# Reading a nanobody interface with fructose-6-phosphate aldolase

The starting design is a 125-residue nanobody set against fructose-6-phosphate aldolase from Aerococcaceae, which it meets with all three CDR loops.

Target sequence: MKLVLDTANLDKIKDYVAYLPVEGVTTNPSILKKAGKIDVVERLNAIQEVIGADKDLHVQVVAKDYQGIVKDAHDILEAVNDRVCVKIPVNKEGLQAIKTLKAEGVRITATGIYSKIQALLAAELGADFLAPYVNRMLNLDTDPYEVISSVSYQLARTNSATEILAASFKNINQVTSALEAGAQYVTVGDDVVDKFVDNANIQKAVTDFSADWTAIHERDSFV

Starting design: QVQLVESGGGSVQAGGSLRLSCAASGNTSSIFDMGWFRQGPGKEREGVASIVLWNNFAYYTDSVKGRFTISQDNAKNTIYLQMNSLKPEDTAMYFCAGQDDEDGVLGDPSAADYWGRGTQVTVSS

Folding the sequences together gives this model.
């Protein structure tokens, strides 16, 4: 599995990088809005520095039309770095932009995917990542795990370099189910990441062991 | 700040049609879904129809499927609700709503980050 963080919170990212195998960060306009009035370029550069130059940073365009999307992509690459994965929603304008930008060698994350046909079209145009929205599909009465497994099978059968970066999670079971269905990457919000190792039974055992050690040896450390 | 302004409400006979509009202005780039809620007399506010702005996926409550159609005009930051075959039960205050959450859906009122002031729809028998 490859873990990506779906947040722009720099303090959280620094904390996670210290103990989690972080492969990248995804952002979108809503995530950046939650950061308040910030210098977006400065924040993105700081995130890239914290995760390392070899980790993927996924930045979403804000324009809605073809020309605006292409301009946003070029502006992002110039202002941040040329290895950024540009996130583009899979609709008519986005597909046209993906086609143009892939011809220029731009790295693309095709996002806003709710169906097999969106994923397969974006993969055929050469998108580097597909971001199916797991919780959103579940709430729209669509089986996201069947979507992921079907797309994963087609990518493997055609020897596609495109990988699945599953997104939109509300709980740990959705994350593990997406991986089991064939996603190589998951991008996860900090509210779900915080729960990965937070188990009350484990915490109690650790607390009890520390209490037993201190009671016997009259110190909190091994030596 | 995001502002949502509804228009197109009014009174109509049963079996008639109305078209609601909702124009979004301000910092709208963060909005994933827009949609319509309604609140009848003495009832809780309920979802009617919503649309995912980035891929045009529309979703509806069962009682309006086949009668109501949600659509959008991206250039105008506007969504529409075409209401056909109106029934007295459709009488309500209709509210435009928007949400910023990329992994939620706009089905429950608590999911909405932005609300319009509402427009009254009255369907007489």
């Amino acid at each position: 599995m490859k873990l990506v963080l779906d947040t722009a919170n720099l303090d959280k990212i620094k904390d996670y990088v210290a103990y989690l195998p972080v492969e990248g960060v995804t952002t979108n306009p809503s995530i950046l809005k939650k950061a308040g009035k910030i210098d977006v370029v400065e924040r993105l550069n700081a995130i890239q520095e914290v995760i390392g130059a070899d980790k993927d940073l996924h930045v979403q365009v804000v324009a809605k039309d073809y020309q605006g999307i292409v301009k946003d992509a070029h502006d992002i690459l110039e202002a941040v770095n040329d290895r950024v994965c540009v996130k583009i929603p899979v609709n008519k304008e986005g597909l046209q932009a993906i086609k143009t930008l892939k011809a220029e060698g731009v790295r693309i994350t095709a996002t806003g995917i709710y169906s097999k046909i969106q994923a397969l079209l974006a993969a055929e145009l050469g998108a580097d990542f597909l971001a199916p929205y797991v919780n959103r599909m579940l709430n729209l009465d669509t089986d996201p795990y069947e979507v992921i497994s079907s797309v994963s099978y087609q990518l493997a059968r055609t020897n596609s370099a495109t990988e699945i970066l599953a997104a939109s999670f509300k709980n740990i079971n959705q994350v593990t189910s997406a991986l089991e269905a064939g996603a190589q990457y998951v991008t996860v919000g900090d509210d779900v990441v915080d729960k990965f190792v937070d188990n009350a039974n484990i915490q109690k055992a650790v607390t009890d062991f520390s209490a037993d050690w201190t009671a016997i040896h009259e110190r909190d450390s091994f030596v | 700040q995001v502002q949502l302004v509804e228009s197109g409400g009014g009174s109509v006979q049963a079996g008639g049609s109305l078209r609601l509009s909702c124009a979004a202005s301000g910092n709208t780039s963060s909005i994933f879904d827009m949609g319509w809620f309604r609140q009848g007399p003495g009832k809780e506010r309920e979802g009617v129809a919503s649309i995912v702005l980035w891929n045009n996926f529309a979703y509806y409550t069962d009682s309006v499927k086949g009668r109501f159609t949600i659509s959008q005009d991206n250039a105008k930051n506007t969504i529409y609700l075409q209401m056909n075959s109106l029934k007295p039960e459709d009488t309500a205050m209709y509210f435009c709503a928007g949400q910023d959450d990329e992994d939620g859906v706009l089905g429950d009122p608590s999911a909405a980050d932005y609300w319009g002031r509402g427009t009254q729809v009255t369907v007489s028998s």

All structures and binding effects described here come from calculation, not experiment. Numbering runs sequentially along each chain rather than by an antibody scheme. Both chains have a Ser30 and a Tyr114, so watch which is meant.

CDR1 lies against the target's Asn28, Ser30 and Lys33, and its Asp33 forms a salt bridge with target Arg136. CDR2 rests on the target's Pro89, Tyr114 and Leu140. CDR3 runs along target Asn135 to Leu140, largely through backbone hydrogen bonds, and pairs acidic side chains with target Lys33 and Lys170.

Each variant is made from, and compared with, the best design so far, called the working design.

## N55V

Binder Asn55, in CDR2, lies against target Tyr114. What happens when valine takes its place?

Prediction: The variant is expected to be a stronger binder, and it becomes the working design. Val55 keeps the tyrosine contact, and framework Asn74 now touches target Lys64. A nonpolar side chain probably suits the aromatic ring better than an amide, which is costly to bury without a hydrogen-bond partner.

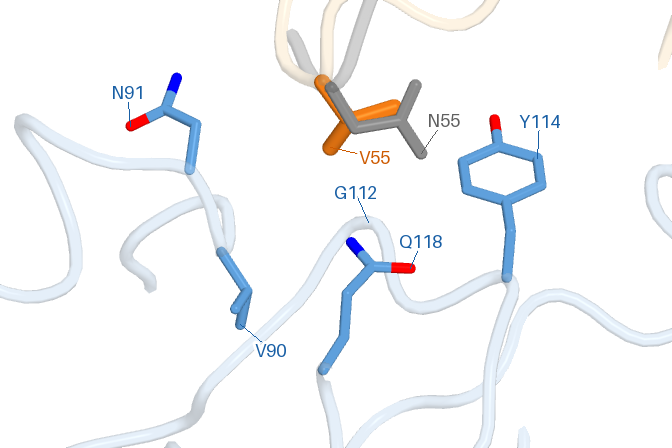
N55V near target Val90, Gly112 and Tyr114, with the old side chain gray, the new one orange and target residues blue. Here and below, any dashes link polar atoms that lie close in one sampled model; only those that persist from model to model count as bonds in the text.

## D100R+D103L

In CDR3, Asp100 forms a salt bridge with target Lys33 and a backbone hydrogen bond to target Ser30. Asp103 pairs with target Lys170 and hydrogen-bonds to Ser168 and, through backbone, Asn135. How does the design fare with arginine at 100 and leucine at 103?

Prediction: A much weaker binder is expected, and the pair is dropped. The model finds no reliable placement for the nanobody. Arginine would bring positive charge up to Lys33, a plausible cause, but the two substitutions cannot be judged separately here.

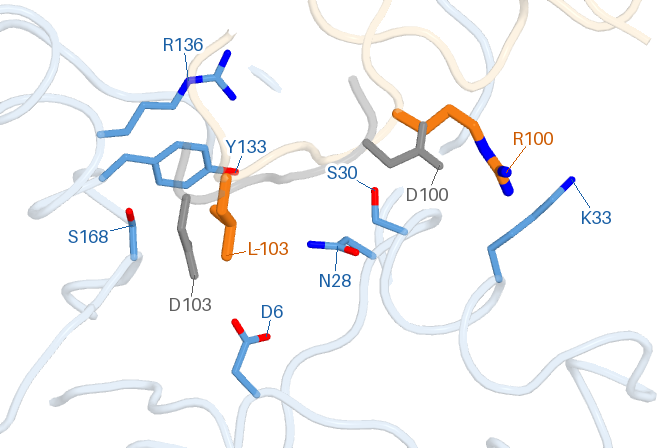
D100R+D103L with target Ser30, Lys33, Arg136 and Ser168.

## D103V

Binder Asp103 still has its links to target Asn135, Ser168 and Lys170. What does valine do here on its own?

Prediction: This one is expected to be a stronger binder and is carried forward. Val103 retains the backbone bond to Asn135 and nestles against Asn135, Ser168, Phe169 and Lys170. Binder Phe32 shifts toward target Tyr133 and Arg136, while Asp101 also loses its salt bridge to Lys170. Close nonpolar packing seems to be worth more here than charge pairing.

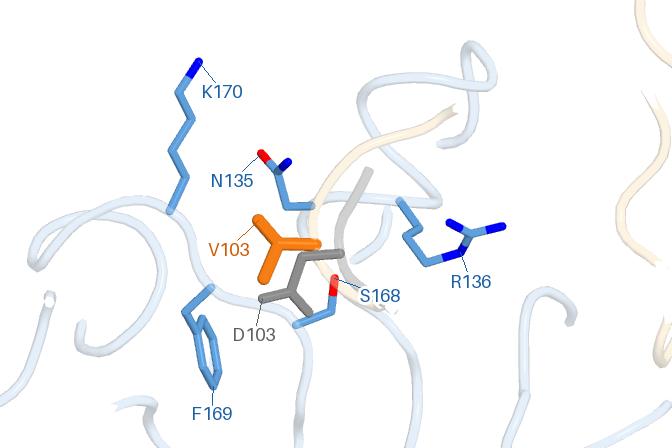
D103V among target Asn135, Ser168, Phe169 and Lys170.

## S30T+Y59T

The binder's Ser30, in CDR1, touches target Pro29 and Ser30 and hydrogen-bonds to Lys33. Its Tyr59, in CDR2, leans on target Leu140. What follows if both become threonine?

Prediction: The result is expected to be a weaker binder, so the working design stands. Thr30 touches Lys33 without the hydrogen bond, and Thr59 hardly reaches Leu140. Either loss could be responsible.

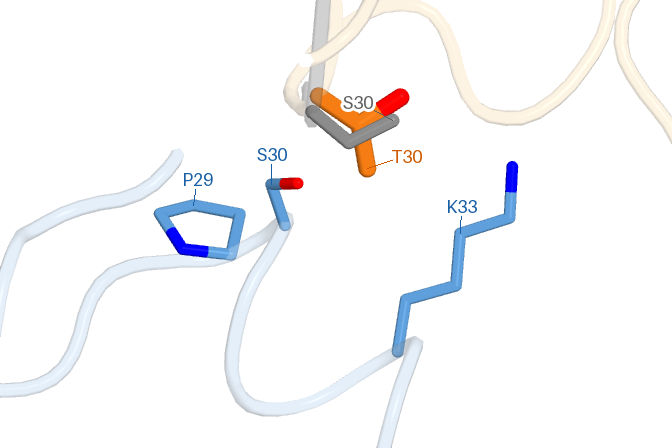
S30T beside target Pro29, Ser30 and Lys33.

## D100N

Binder Asp100 holds target Lys33 by charge and target Ser30 through backbone. Asparagine has nearly the same shape but is neutral. How does the exchange turn out?

Prediction: Expect a weaker binder; Asp100 stays. Asn100 keeps the backbone bond, but the salt bridge disappears, as does the hydrogen bond from binder Ser30 to Lys33. The negative charge probably helps organize this corner of the interface.

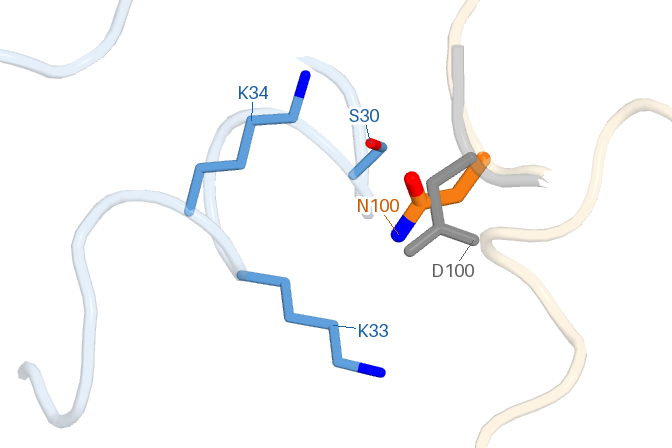
D100N with target Ser30, Lys33 and Lys34.

## Y59F

Binder Tyr59 rests against target Leu140. What is the effect of phenylalanine, which is the same ring without the hydroxyl?

Prediction: The variant is expected to be a weaker binder and is set aside. Phe59 still meets Leu140, so the contacts do not explain the decline.

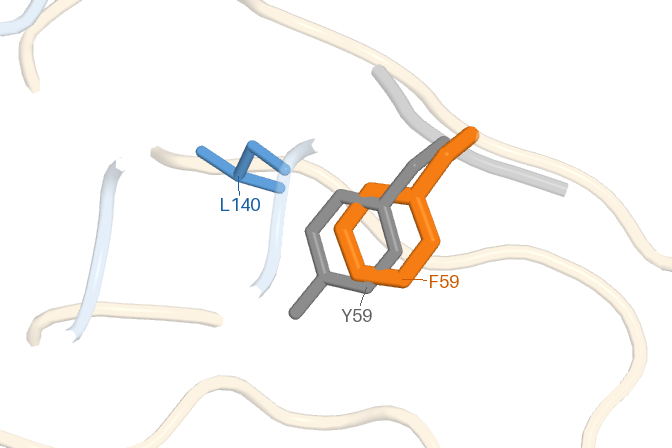
Y59F next to target Leu140.

## D33G

In CDR1, Asp33 forms a salt bridge with target Arg136. What happens with glycine, which has no side chain?

Prediction: A far weaker binder is expected, with no dependable binding position, and Asp33 is retained. The salt bridge may anchor the nanobody, though glycine could also loosen the loop.

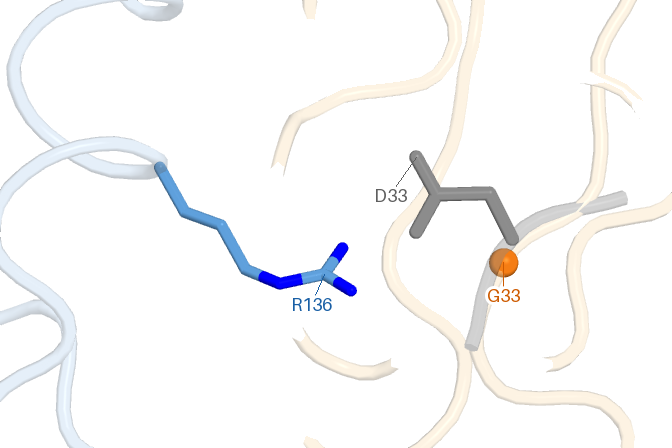
D33G opposite target Arg136.

## V52E+G107K

CDR2's Val52 touches target Tyr114, while CDR3's Gly107 has no lasting contact with the target. What comes of introducing glutamate at 52 and lysine at 107?

Prediction: Together they are expected to make a stronger binder, and both enter the working design. Glu52 lies against Tyr114 and adds a hydrogen bond to it, while Lys107 reaches the backbone of target Asn139. Binder Trp54 gains contact with target Pro29 and Val62, although framework Asn77 loses its bond to target Lys64. The longer polar side chains may help by reaching new partners, but neither can be credited alone.

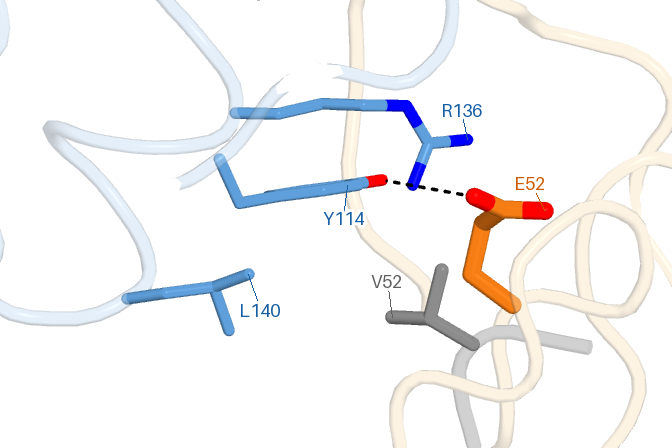
V52E near target Tyr114, Arg136 and Leu140.

## Y114I

The binder's own Tyr114, in CDR3, hydrogen-bonds to target Lys33. Isoleucine cannot make that side-chain bond. Does it matter?

Prediction: Binding is expected to be about the same, and the working design keeps tyrosine. Ile114 makes no consistent target contact, and Glu52 loses its bond to the target's Tyr114, while binder Glu102 gains a backbone bond to target Ser168. The tyrosine's link to Lys33 appears dispensable, perhaps because Asp100 already engages that lysine.

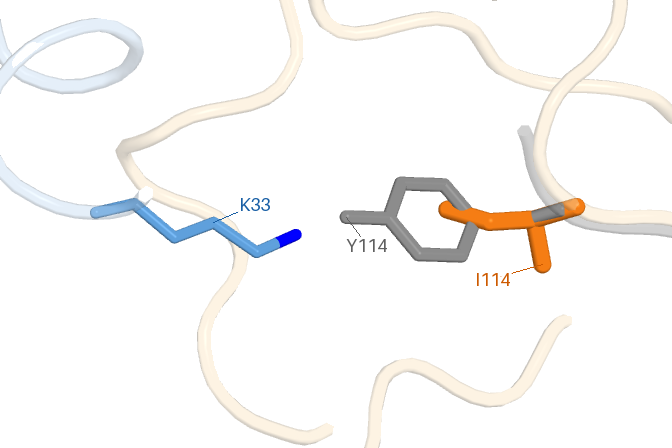
Binder Y114I beside target Lys33.

## E102V

CDR3's Glu102 hydrogen-bonds to target Asn28 and, through backbone, Arg136, but it also sits close to the like charge of target Asp6. How does valine compare?

Prediction: The variant is expected to be neither a stronger nor a weaker binder, and it is not adopted. Val102 touches target Tyr133 and makes a backbone bond to Ser168. Relief from repulsion may simply offset the lost hydrogen bonds.

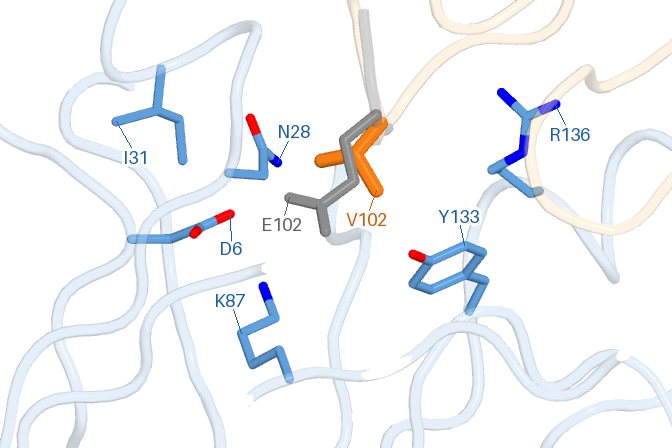
E102V with target Asp6, Asn28, Tyr133 and Arg136.

## E102K

Binder Glu102 remains beside target Asp6, bonded to Asn28 and Arg136. What if lysine reverses its charge?

Prediction: Little change in binding is expected, so Glu102 stays. Lys102 forms a salt bridge with Asp6, touches Tyr133 and bonds to Ser168 through backbone, but it also approaches target Lys87. Because this pocket holds both charges, swapping signs probably trades one repulsion for another.

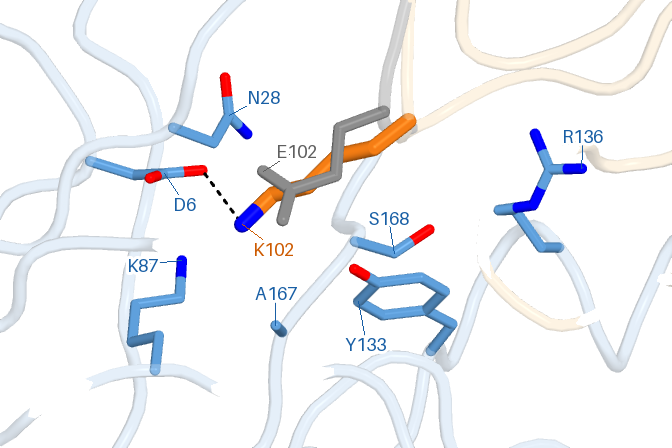
E102K among target Asp6, Lys87, Tyr133 and Ser168.

## D33T

Binder Asp33 is paired with target Arg136. How does threonine, small and polar but uncharged, serve in its place?

Prediction: It is expected to give a much weaker binder and is discarded. Thr33 only grazes Arg136. In CDR2, Trp54 loses contact with target Lys64, and Val55 with Pro89 and Val90. Taken with the glycine variant, this suggests that the salt bridge helps seat the nanobody as a whole.

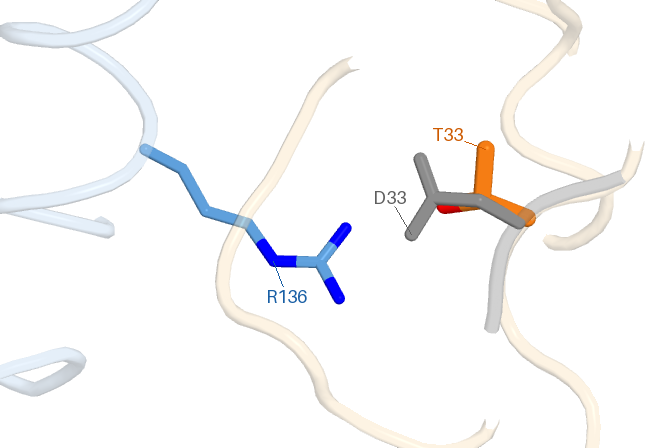
D33T facing target Arg136.

## F57V

CDR2's Phe57 spans target Tyr114 and Leu140. What does the smaller valine bring?

Prediction: A stronger binder is expected, and Val57 joins the working design. It touches only Tyr114, while binder Val105 gains a backbone hydrogen bond to target Asn139. Removing the bulky ring may let the neighbouring CDR3 settle more closely.

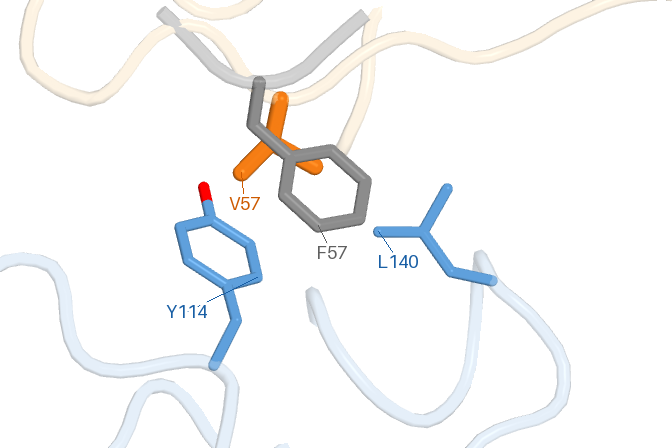
F57V with target Tyr114 and Leu140.

## S30R

The binder's Ser30 sits against target Ser30 and Lys33, hydrogen-bonding to the lysine. What happens with arginine here?

Prediction: The variant is expected to be a far weaker binder, and serine is kept. No trustworthy arrangement of the complex emerges. A long, positive side chain probably crowds this spot and repels Lys33.

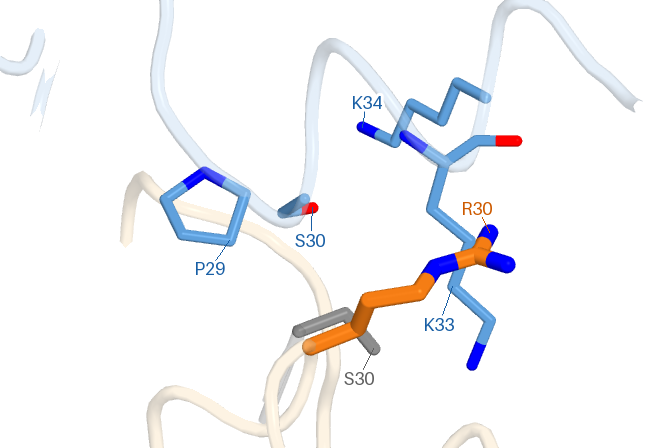
S30R, laid onto the earlier design's pose, near target Pro29, Ser30, Lys33 and Lys34.

## Y59W

Binder Tyr59 still rests on target Leu140. How does the larger ring system of tryptophan fare?

Prediction: Binding is expected to stay roughly level, leaving the working design unchanged. Trp59 also meets Leu140. Tyrosine and tryptophan both carry a polar group that phenylalanine lacks, which could matter, although no contact shows why.

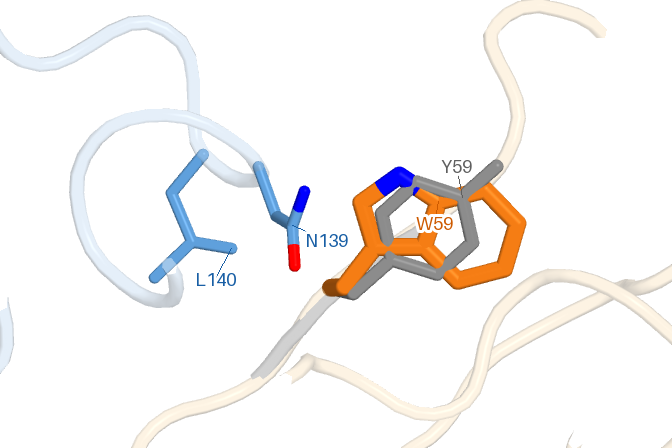
Y59W beside target Asn139 and Leu140.

## What this target wants from a binder

The best design overall carries V52E+N55V+F57V+D103V+G107K. It has a confidently modelled interface and is expected to be a much stronger binder than the starting design.

Final design: QVQLVESGGGSVQAGGSLRLSCAASGNTSSIFDMGWFRQGPGKEREGVASIELWVNVAYYTDSVKGRFTISQDNAKNTIYLQMNSLKPEDTAMYFCAGQDDEVGVLKDPSAADYWGRGTQVTVSS

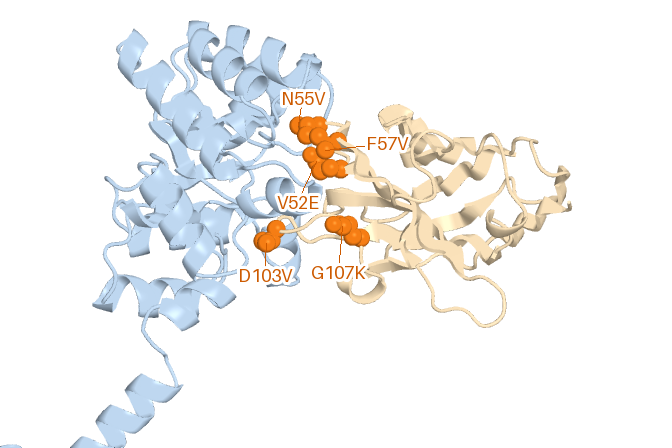
The whole final complex, with the target pale blue, the binder pale orange and side chains that differ from the start as orange spheres.

The predictions favor keeping two acidic residues on the binder: Asp33 against target Arg136 above all, and Asp100 against target Lys33. Beside that lysine, they favor serine at binder position 30.

They also favor compact nonpolar side chains: valine at 55 and 57 against target Tyr114, and at 103 against target Asn135, Ser168 and Phe169. Glu52 and Lys107 are supported only as a pair, and the Glu52 hydrogen bond does not persist in the final model. Position 59 does best with tyrosine or tryptophan over target Leu140. Binder Trp54 and the CDR3 backbone bonds to target Asn135, Arg136 and Asn139 also carry the modelled interface, though Trp54 itself is never varied. Binder positions 102 and 114 tolerate the substitutions tried.

The predictions argue against removing the charge at 33 or 100, placing arginine near target Lys33, and using phenylalanine at 57 or 59. Salt bridges are best judged one at a time, since the one at position 103 is given up with a predicted gain.